# Fitting a minibinder to a bacterial dTTP/UTP pyrophosphatase

A phenylalanine projects from a helix of this bacterial dTTP/UTP pyrophosphatase, among methionines and beside an open strand edge. A 66-residue minibinder was modelled against this site.

Target: MRCLLVSTSPRRKELFRYICDEFDVVSPHYEEEPYNGGDINEFVLRQAKGKLDSVTWENYDVVVASDTVVYIPSSDMLLGKPKDEKDAVFMLKMLMGRTHSVITGVAIKVDGKLHLIHETTQVKFRIVPDKFIEEYVSTGLPLDKAGAYGIQDSYGAILVESIIGDYYNVVGFPVGRVWEILSPYIAS

Starting binder: QDLEDKYSEEDIRIMFKLYSKERGYYLGKKDNEENLELAKLYIEELQEDKEDLDKYLKEAREFAKQ

Predicted starting complex, target first:
Amino acid sequence: MRCLLVSTSPRRKELFRYICDEFDVVSPHYEEEPYNGGDINEFVLRQAKGKLDSVTWENYDVVVASDTVVYIPSSDMLLGKPKDEKDAVFMLKMLMGRTHSVITGVAIKVDGKLHLIHETTQVKFRIVPDKFIEEYVSTGLPLDKAGAYGIQDSYGAILVESIIGDYYNVVGFPVGRVWEILSPYIAS
Amino acid sequence: QDLEDKYSEEDIRIMFKLYSKERGYYLGKKDNEENLELAKLYIEELQEDKEDLDKYLKEAREFAKQ
Repeated sequence: MRCLLVSTSPRRKELFRYICDEFDVVSPHYEEEPYNGGDINEFVLRQAKGKLDSVTWENYDVVVASDTVVYIPSSDMLLGKPKDEKDAVFMLKMLMGRTHSVITGVAIKVDGKLHLIHETTQVKFRIVPDKFIEEYVSTGLPLDKAGAYGIQDSYGAILVESIIGDYYNVVGFPVGRVWEILSPYIAS
Repeated sequence: QDLEDKYSEEDIRIMFKLYSKERGYYLGKKDNEENLELAKLYIEELQEDKEDLDKYLKEAREFAKQ
């Protein structure tokens, strides 16, 4: 079974290995659209499908692409990765003391069929001093992550007060949901 | 509150619209109090690096005309 992961994310590469022992990785050739309103789940699915369609995959039995965003319902704002350290500080301050949604869309091509799935996890941040945020951002760890945090790092572990939903979705990839689609083809 | 003394709420929201577009953020359909407070926070962070918010407001007004 030849598997292809369409992603630049090291975290997704690690998590996809839980499902597929061997796979190739390729970067998507997809220009992300701005979100202009409408159903967020449809948006992330469109982004995931766009990434999957941006590469040559005809010689693979399984192709997976995904897109993850952070949505703050109380302020009705959608965030991606921070562009610089100041942006990371701002994102963390926006999330502080609030519940936000981590939303991932996944596009899976297997057995000639396209599957589009989405996963949402609710995450609540505690309130922390500005010094904590500054120290975190100075590590560089926030810069490649949507919402400027990783739940799995030491600062993220302190920031996150609680979650409702899939932990691995917050890390960057809803492993269980993807496994449900792929297991009939791989587990044998 | 130096930001509120110098700039109206409309000025702050217009600047935040340009900022959000430049950063790829989506601002929702609502102009609520939480959006305004986040806009103030973001503009205050920009002001701490300095610079020229009056110039930025001119750019934001030009953006809003399109």

All structures and outcomes here were computed, not measured. Each step modified the incumbent, the best design so far. Substituted residues are the binder's, and residues numbered above 66 are the target's.

## The binder strand and the loop before it

The first step changed arginine 23 to asparagine and tyrosine 25 to isoleucine. Arg23 had touched Lys83 and Asp87 and paired with Asp84; Tyr25 had hydrogen-bonded to Asp87 and met Leu79, Phe90, Met91 and Met94. The pair raised predicted affinity and was kept. Asn23 made only glancing contact, while Ile25 retained Leu79, Phe90 and Met94. A compact hydrophobic residue may suit this patch, although neither substitution was tested alone.

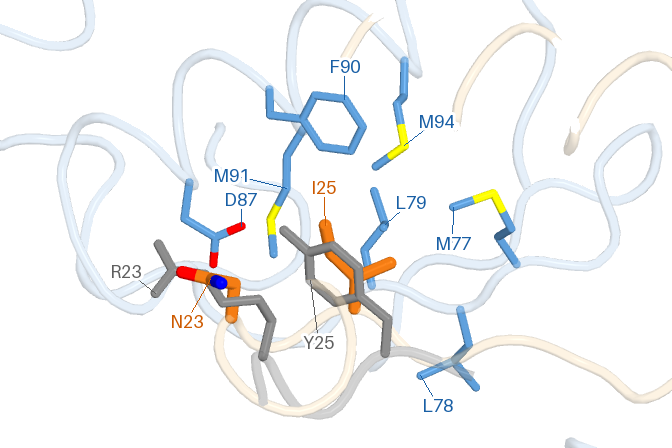
Tyrosine 25 to isoleucine and arginine 23 to asparagine near Asp87, Phe90 and Met94, with old side chains gray, new ones orange and target residues blue. Dashes in these pictures mark polar contacts in a single prediction; only those that persist from model to model count as bonds in the text.

Next came leucine 27 to arginine and aspartate 49 to leucine. Leu27 had rested against Met77, and Asp49 had formed a salt bridge with Lys86. The variant showed a large predicted loss in affinity and was discarded. No reliable complex emerged; charge beside Met77, the missing salt bridge, or both could have been responsible.

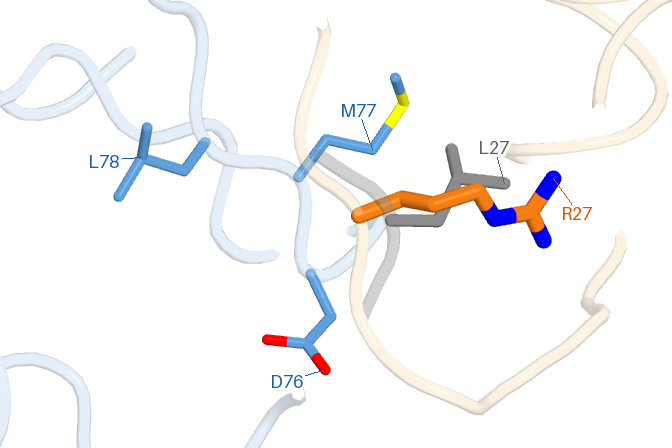
Leucine 27 to arginine beside Asp76, Met77 and Leu78.

Tyrosine 26 to glutamine replaced a ring that touched the target's Pro34, Tyr35 and Leu78. This rendered the binder more potent in the model, and it became the incumbent. Gln26 kept those neighbours and the backbone pairing with Leu78, and hydrogen-bonded to the backbone of target Tyr35. Binder Tyr19 and Gly24 gained bonds to Asp87, suggesting that a slimmer polar residue let the strand settle better.

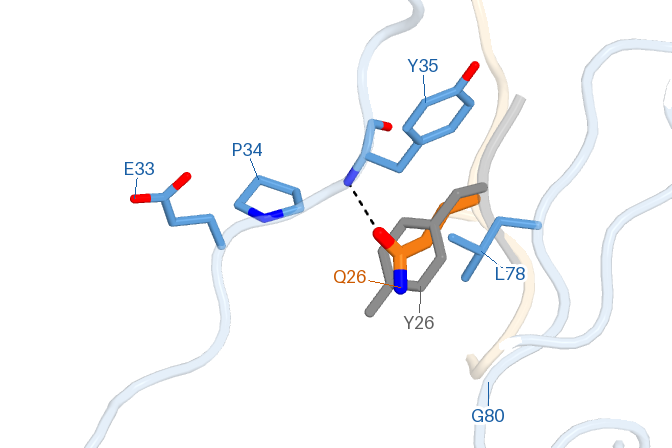
Tyrosine 26 to glutamine near the target's Pro34, Tyr35 and Leu78.

Glycine 24 to glutamine altered a residue whose backbone bonded to Gly80 and Asp87. Against the incumbent, it sharply lowered predicted affinity and was dropped. Gln24 kept the Gly80 bond and reached Lys81 and Lys83, but both it and binder Tyr19 lost their bonds to Asp87, and binder Ile25 left Met91 and Met94. The added side chain probably displaced the loop.

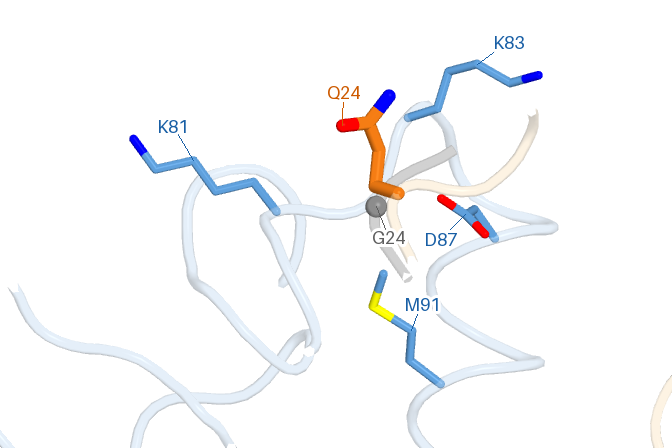
Glycine 24 to glutamine among Lys81, Lys83, Asp87 and Met91.

Glutamine 26 to serine shortened the side chain that touched the target's Pro34 and bonded to its Tyr35. Predicted affinity showed parity with the incumbent, which stayed. Ser26 lost both interactions but still lay against target Tyr35 and paired with Leu78, so the glutamine's extra hydrogen bond appeared dispensable.

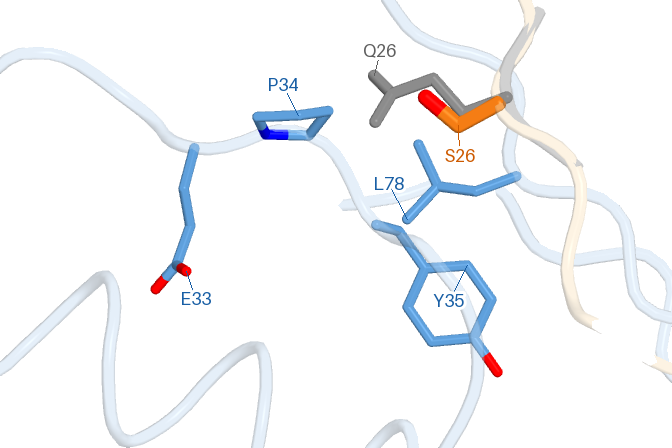
Glutamine 26 to serine near the target's Pro34, Tyr35 and Leu78.

## The strand and its flanking contacts

Phenylalanine 16 to isoleucine was combined with glycine 28 to lysine. Phe16 had contacted Met77 and Phe90, while Gly28 had paired with the Asp76 backbone. The pair rendered the binder far less potent in the model and was rejected. No dependable pose was found. Lysine may have crowded the strand's end, or branched isoleucine may have fitted the helix poorly.

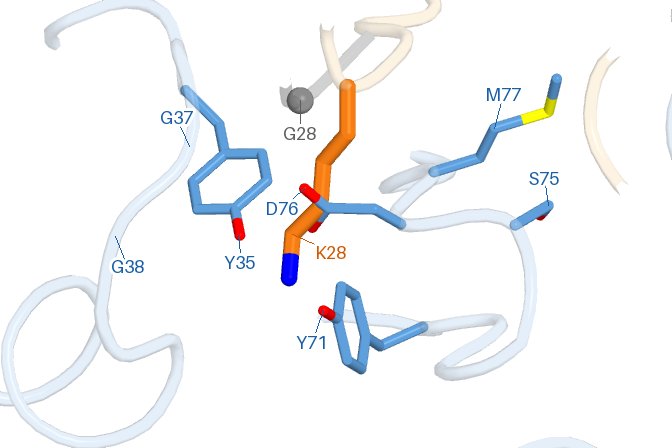
Glycine 28 to lysine near Ser75, Asp76 and Met77, with the variant overlaid on the earlier design's pose.

Another step made glutamine 26 to leucine and glutamate 34 to aspartate. Gln26 had bonded to target Tyr35 and Leu78; Glu34 had bonded to Ser74, touched Ser75 and paired with Arg98. Together they greatly lowered predicted affinity and were set aside. The binder could not be placed with confidence. Aspartate may have been too short for those partners, though leucine could also have contributed.

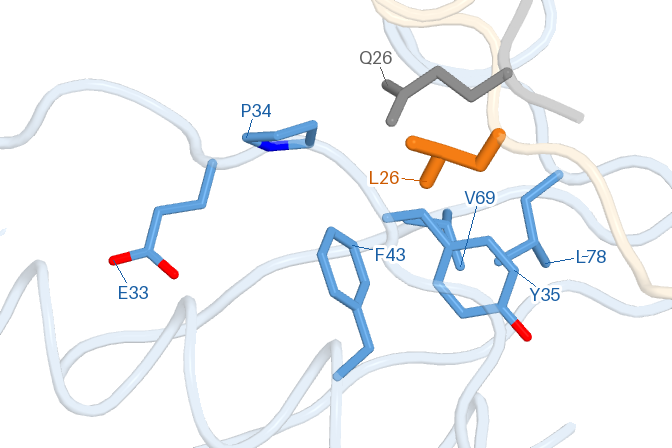
Glutamine 26 to leucine near the target's Pro34, Tyr35 and Leu78.

Glycine 24 to alanine accompanied asparagine 32 to serine. Gly24 had bonded to Gly80 and Asp87, and Asn32 to the Ser74 backbone. The variant showed a steep predicted loss in affinity and was not retained. Its pose was uncertain. As with glutamine, a side chain at 24 may have been unwelcome, but losing Asn32 confounded the comparison.

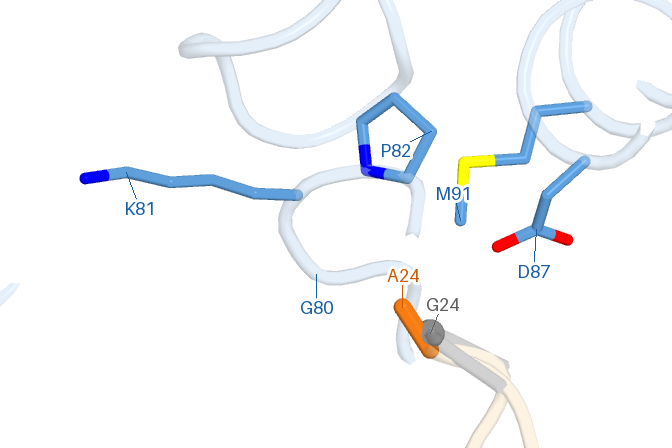
Glycine 24 to alanine near Gly80, Lys81 and Asp87.

Lysine 29 to arginine was paired with glutamate 34 to serine. Lys29 had touched target Asn36 and bonded through its backbone to Asp76; Glu34 had engaged Ser74, Ser75 and Arg98. The binder became much less potent in the model, and the incumbent stood. No convincing complex formed. Serine could not supply a salt bridge to Arg98, a plausible but unisolated cause.

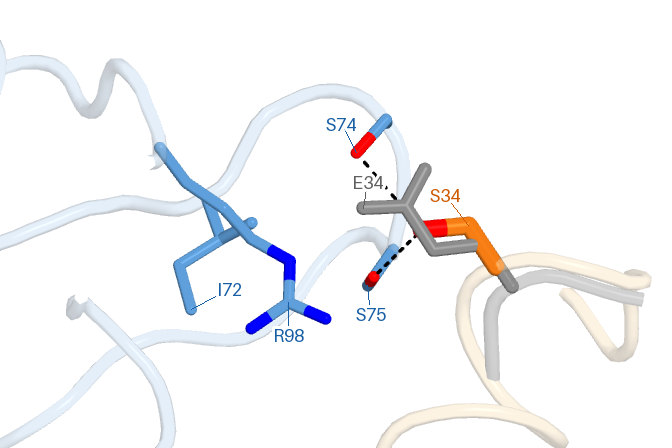
Glutamate 34 to serine near Ser74, Ser75 and Arg98.

Glycine 28 to glutamine and glutamate 34 to lysine revisited the partners of Asp76 and Arg98, respectively. They lowered predicted affinity far below baseline and were discarded. The binder's placement was again unreliable. Lysine could have been repelled by Arg98, and glutamine could have crowded the strand.

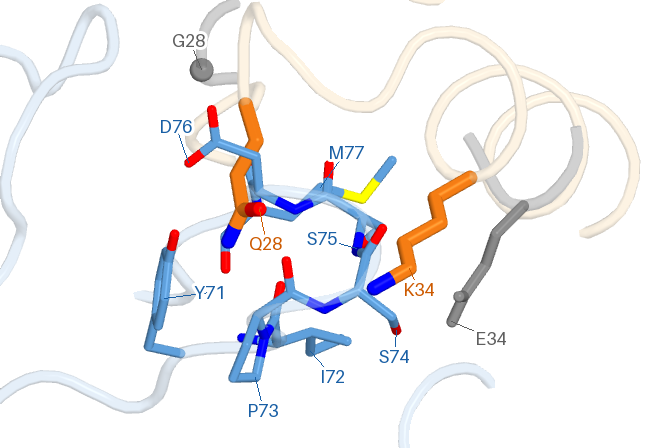
Glutamate 34 to lysine and glycine 28 to glutamine near Ser74, Ser75 and Asp76, with the variant overlaid on the earlier design's pose.

## The face of the binder's second helix

Leucine 38 to phenylalanine enlarged a residue touching Met77 and Met94. The binder showed a predicted gain in affinity, and the substitution was carried forward. Phe38 kept both methionines and also reached Ile72, Ser75 and Arg98, probably filling a hollow that leucine had only partly occupied.

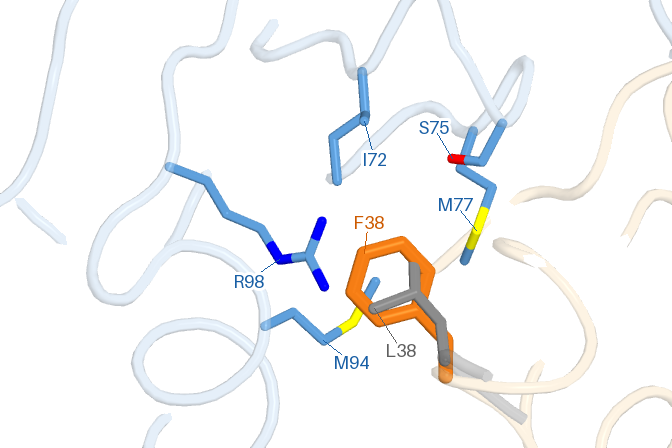
Leucine 38 to phenylalanine among Ile72, Ser75, Met77, Met94 and Arg98.

Tyrosine 42 to leucine came with glutamate 45 to isoleucine. Tyr42 had leaned on Phe90, and Glu45 had formed a salt bridge with Lys93. The pair rendered the binder more potent in the model and was adopted. Leu42 still met Phe90, Ile45 contacted Phe90 and Lys86, and binder Asp52 paired with Lys86. Better nonpolar cover of Phe90 may have outweighed the lost salt bridge, although the credit could not be divided.

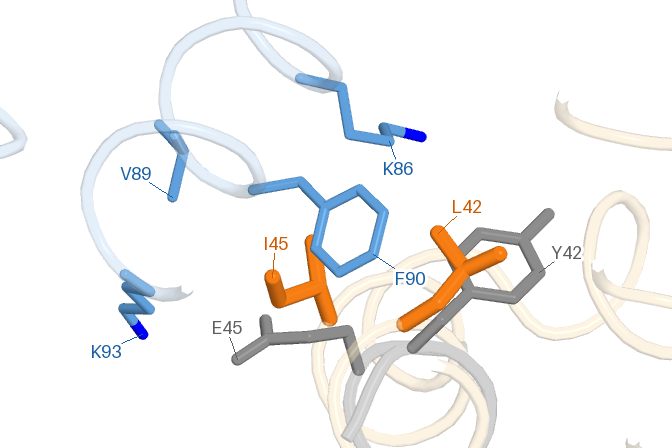
Glutamate 45 to isoleucine and tyrosine 42 to leucine near Lys86, Phe90 and Lys93.

## Around Met77 and the binder's first helix

Leucine 27 to methionine exchanged one hydrophobic neighbour of Met77 for another. It kept predicted affinity at baseline and was not adopted. Met27 made the same contact, suggesting that either nonpolar chain sufficed.

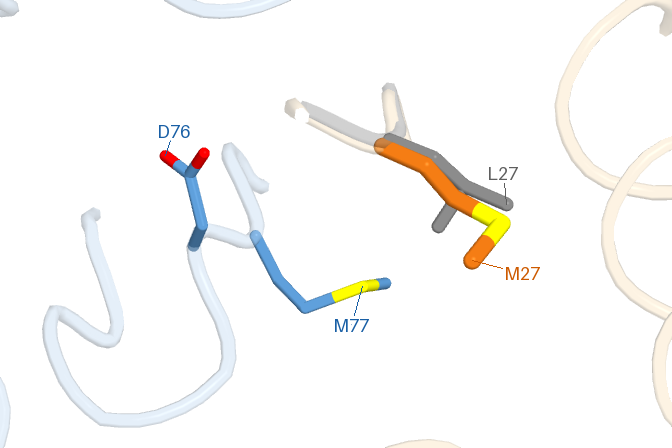
Leucine 27 to methionine beside Asp76 and Met77.

Leucine 27 to methionine, at the Met77 contact, was then combined with glutamate 22 to arginine; Glu22 had bonded through its backbone to Lys83. The binder showed a predicted gain in affinity, and both were kept. Each retained its contact, while Lys86 gained binder Leu46 and switched a salt bridge from binder Asp52 to Glu51. Because methionine alone had been neutral, Arg22 probably mattered, but its contacts did not explain why.

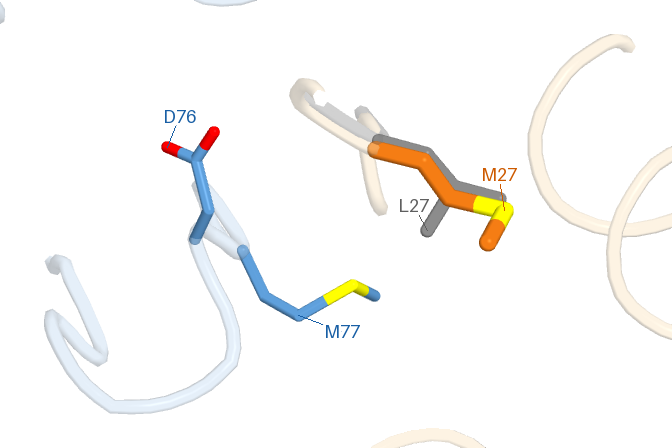
Leucine 27 to methionine, in the variant with Arg22, beside Asp76 and Met77.

Phenylalanine 16 to leucine was tried with glutamine 26 to lysine. Phe16 had touched Met77 and Phe90, and Gln26 the target's Pro34, Tyr35 and Leu78. The binder was neither more nor less potent in the model, so the incumbent remained. Leu16 kept both contacts. Lys26, like serine, lost target Pro34 and the bond to target Tyr35 but preserved the Leu78 pairing, which probably mattered more.

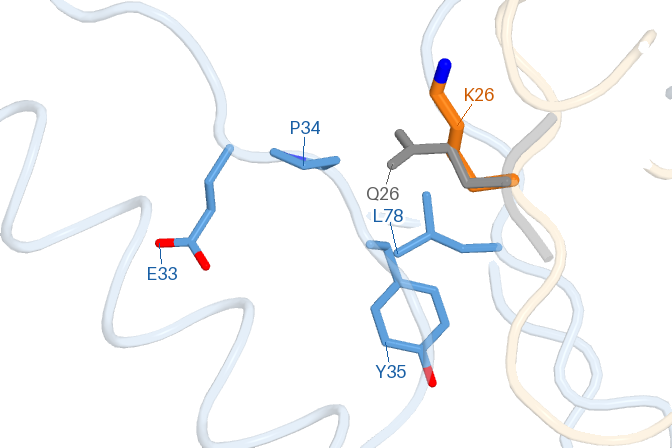
Glutamine 26 to lysine near the target's Pro34, Tyr35 and Leu78.

## What the target wants

The best design carried Arg22, Asn23, Ile25, Gln26, Met27, Phe38, Leu42 and Ile45. Its interface was confidently modelled, and its predicted binding was far better than the starting binder's.

Final binder: QDLEDKYSEEDIRIMFKLYSKRNGIQMGKKDNEENLEFAKLLIEILQEDKEDLDKYLKEAREFAKQ

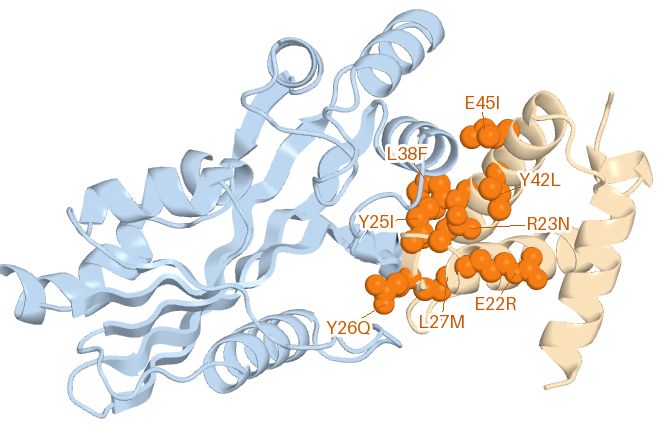
The final complex, with the target pale blue, the binder pale orange and side chains that differ from the start as orange spheres.

The predictions favored backbone pairing of binder residues 24, 26 and 28 with Gly80, Leu78 and Asp76, with glycine at 24 and, less certainly, at 28. Position 26 preferred glutamine to tyrosine and accepted serine or, with Leu16, lysine. Around Met77, Phe90 and Met94, they favored nonpolar binder residues: phenylalanine at 38, phenylalanine or leucine at 16, isoleucine at 25 and 45, and leucine or methionine at 27, with leucine at 42.

At the rim, they favored arginine at 22 and retaining binder Glu34 against Arg98, Asn32 against Ser74 and Asp49 against Lys86. The clearest thing to avoid was a bulky side chain at 24. Charge at 27, long side chains at 28 and replacement of Glu34 also appeared unfavorable, though only in paired substitutions.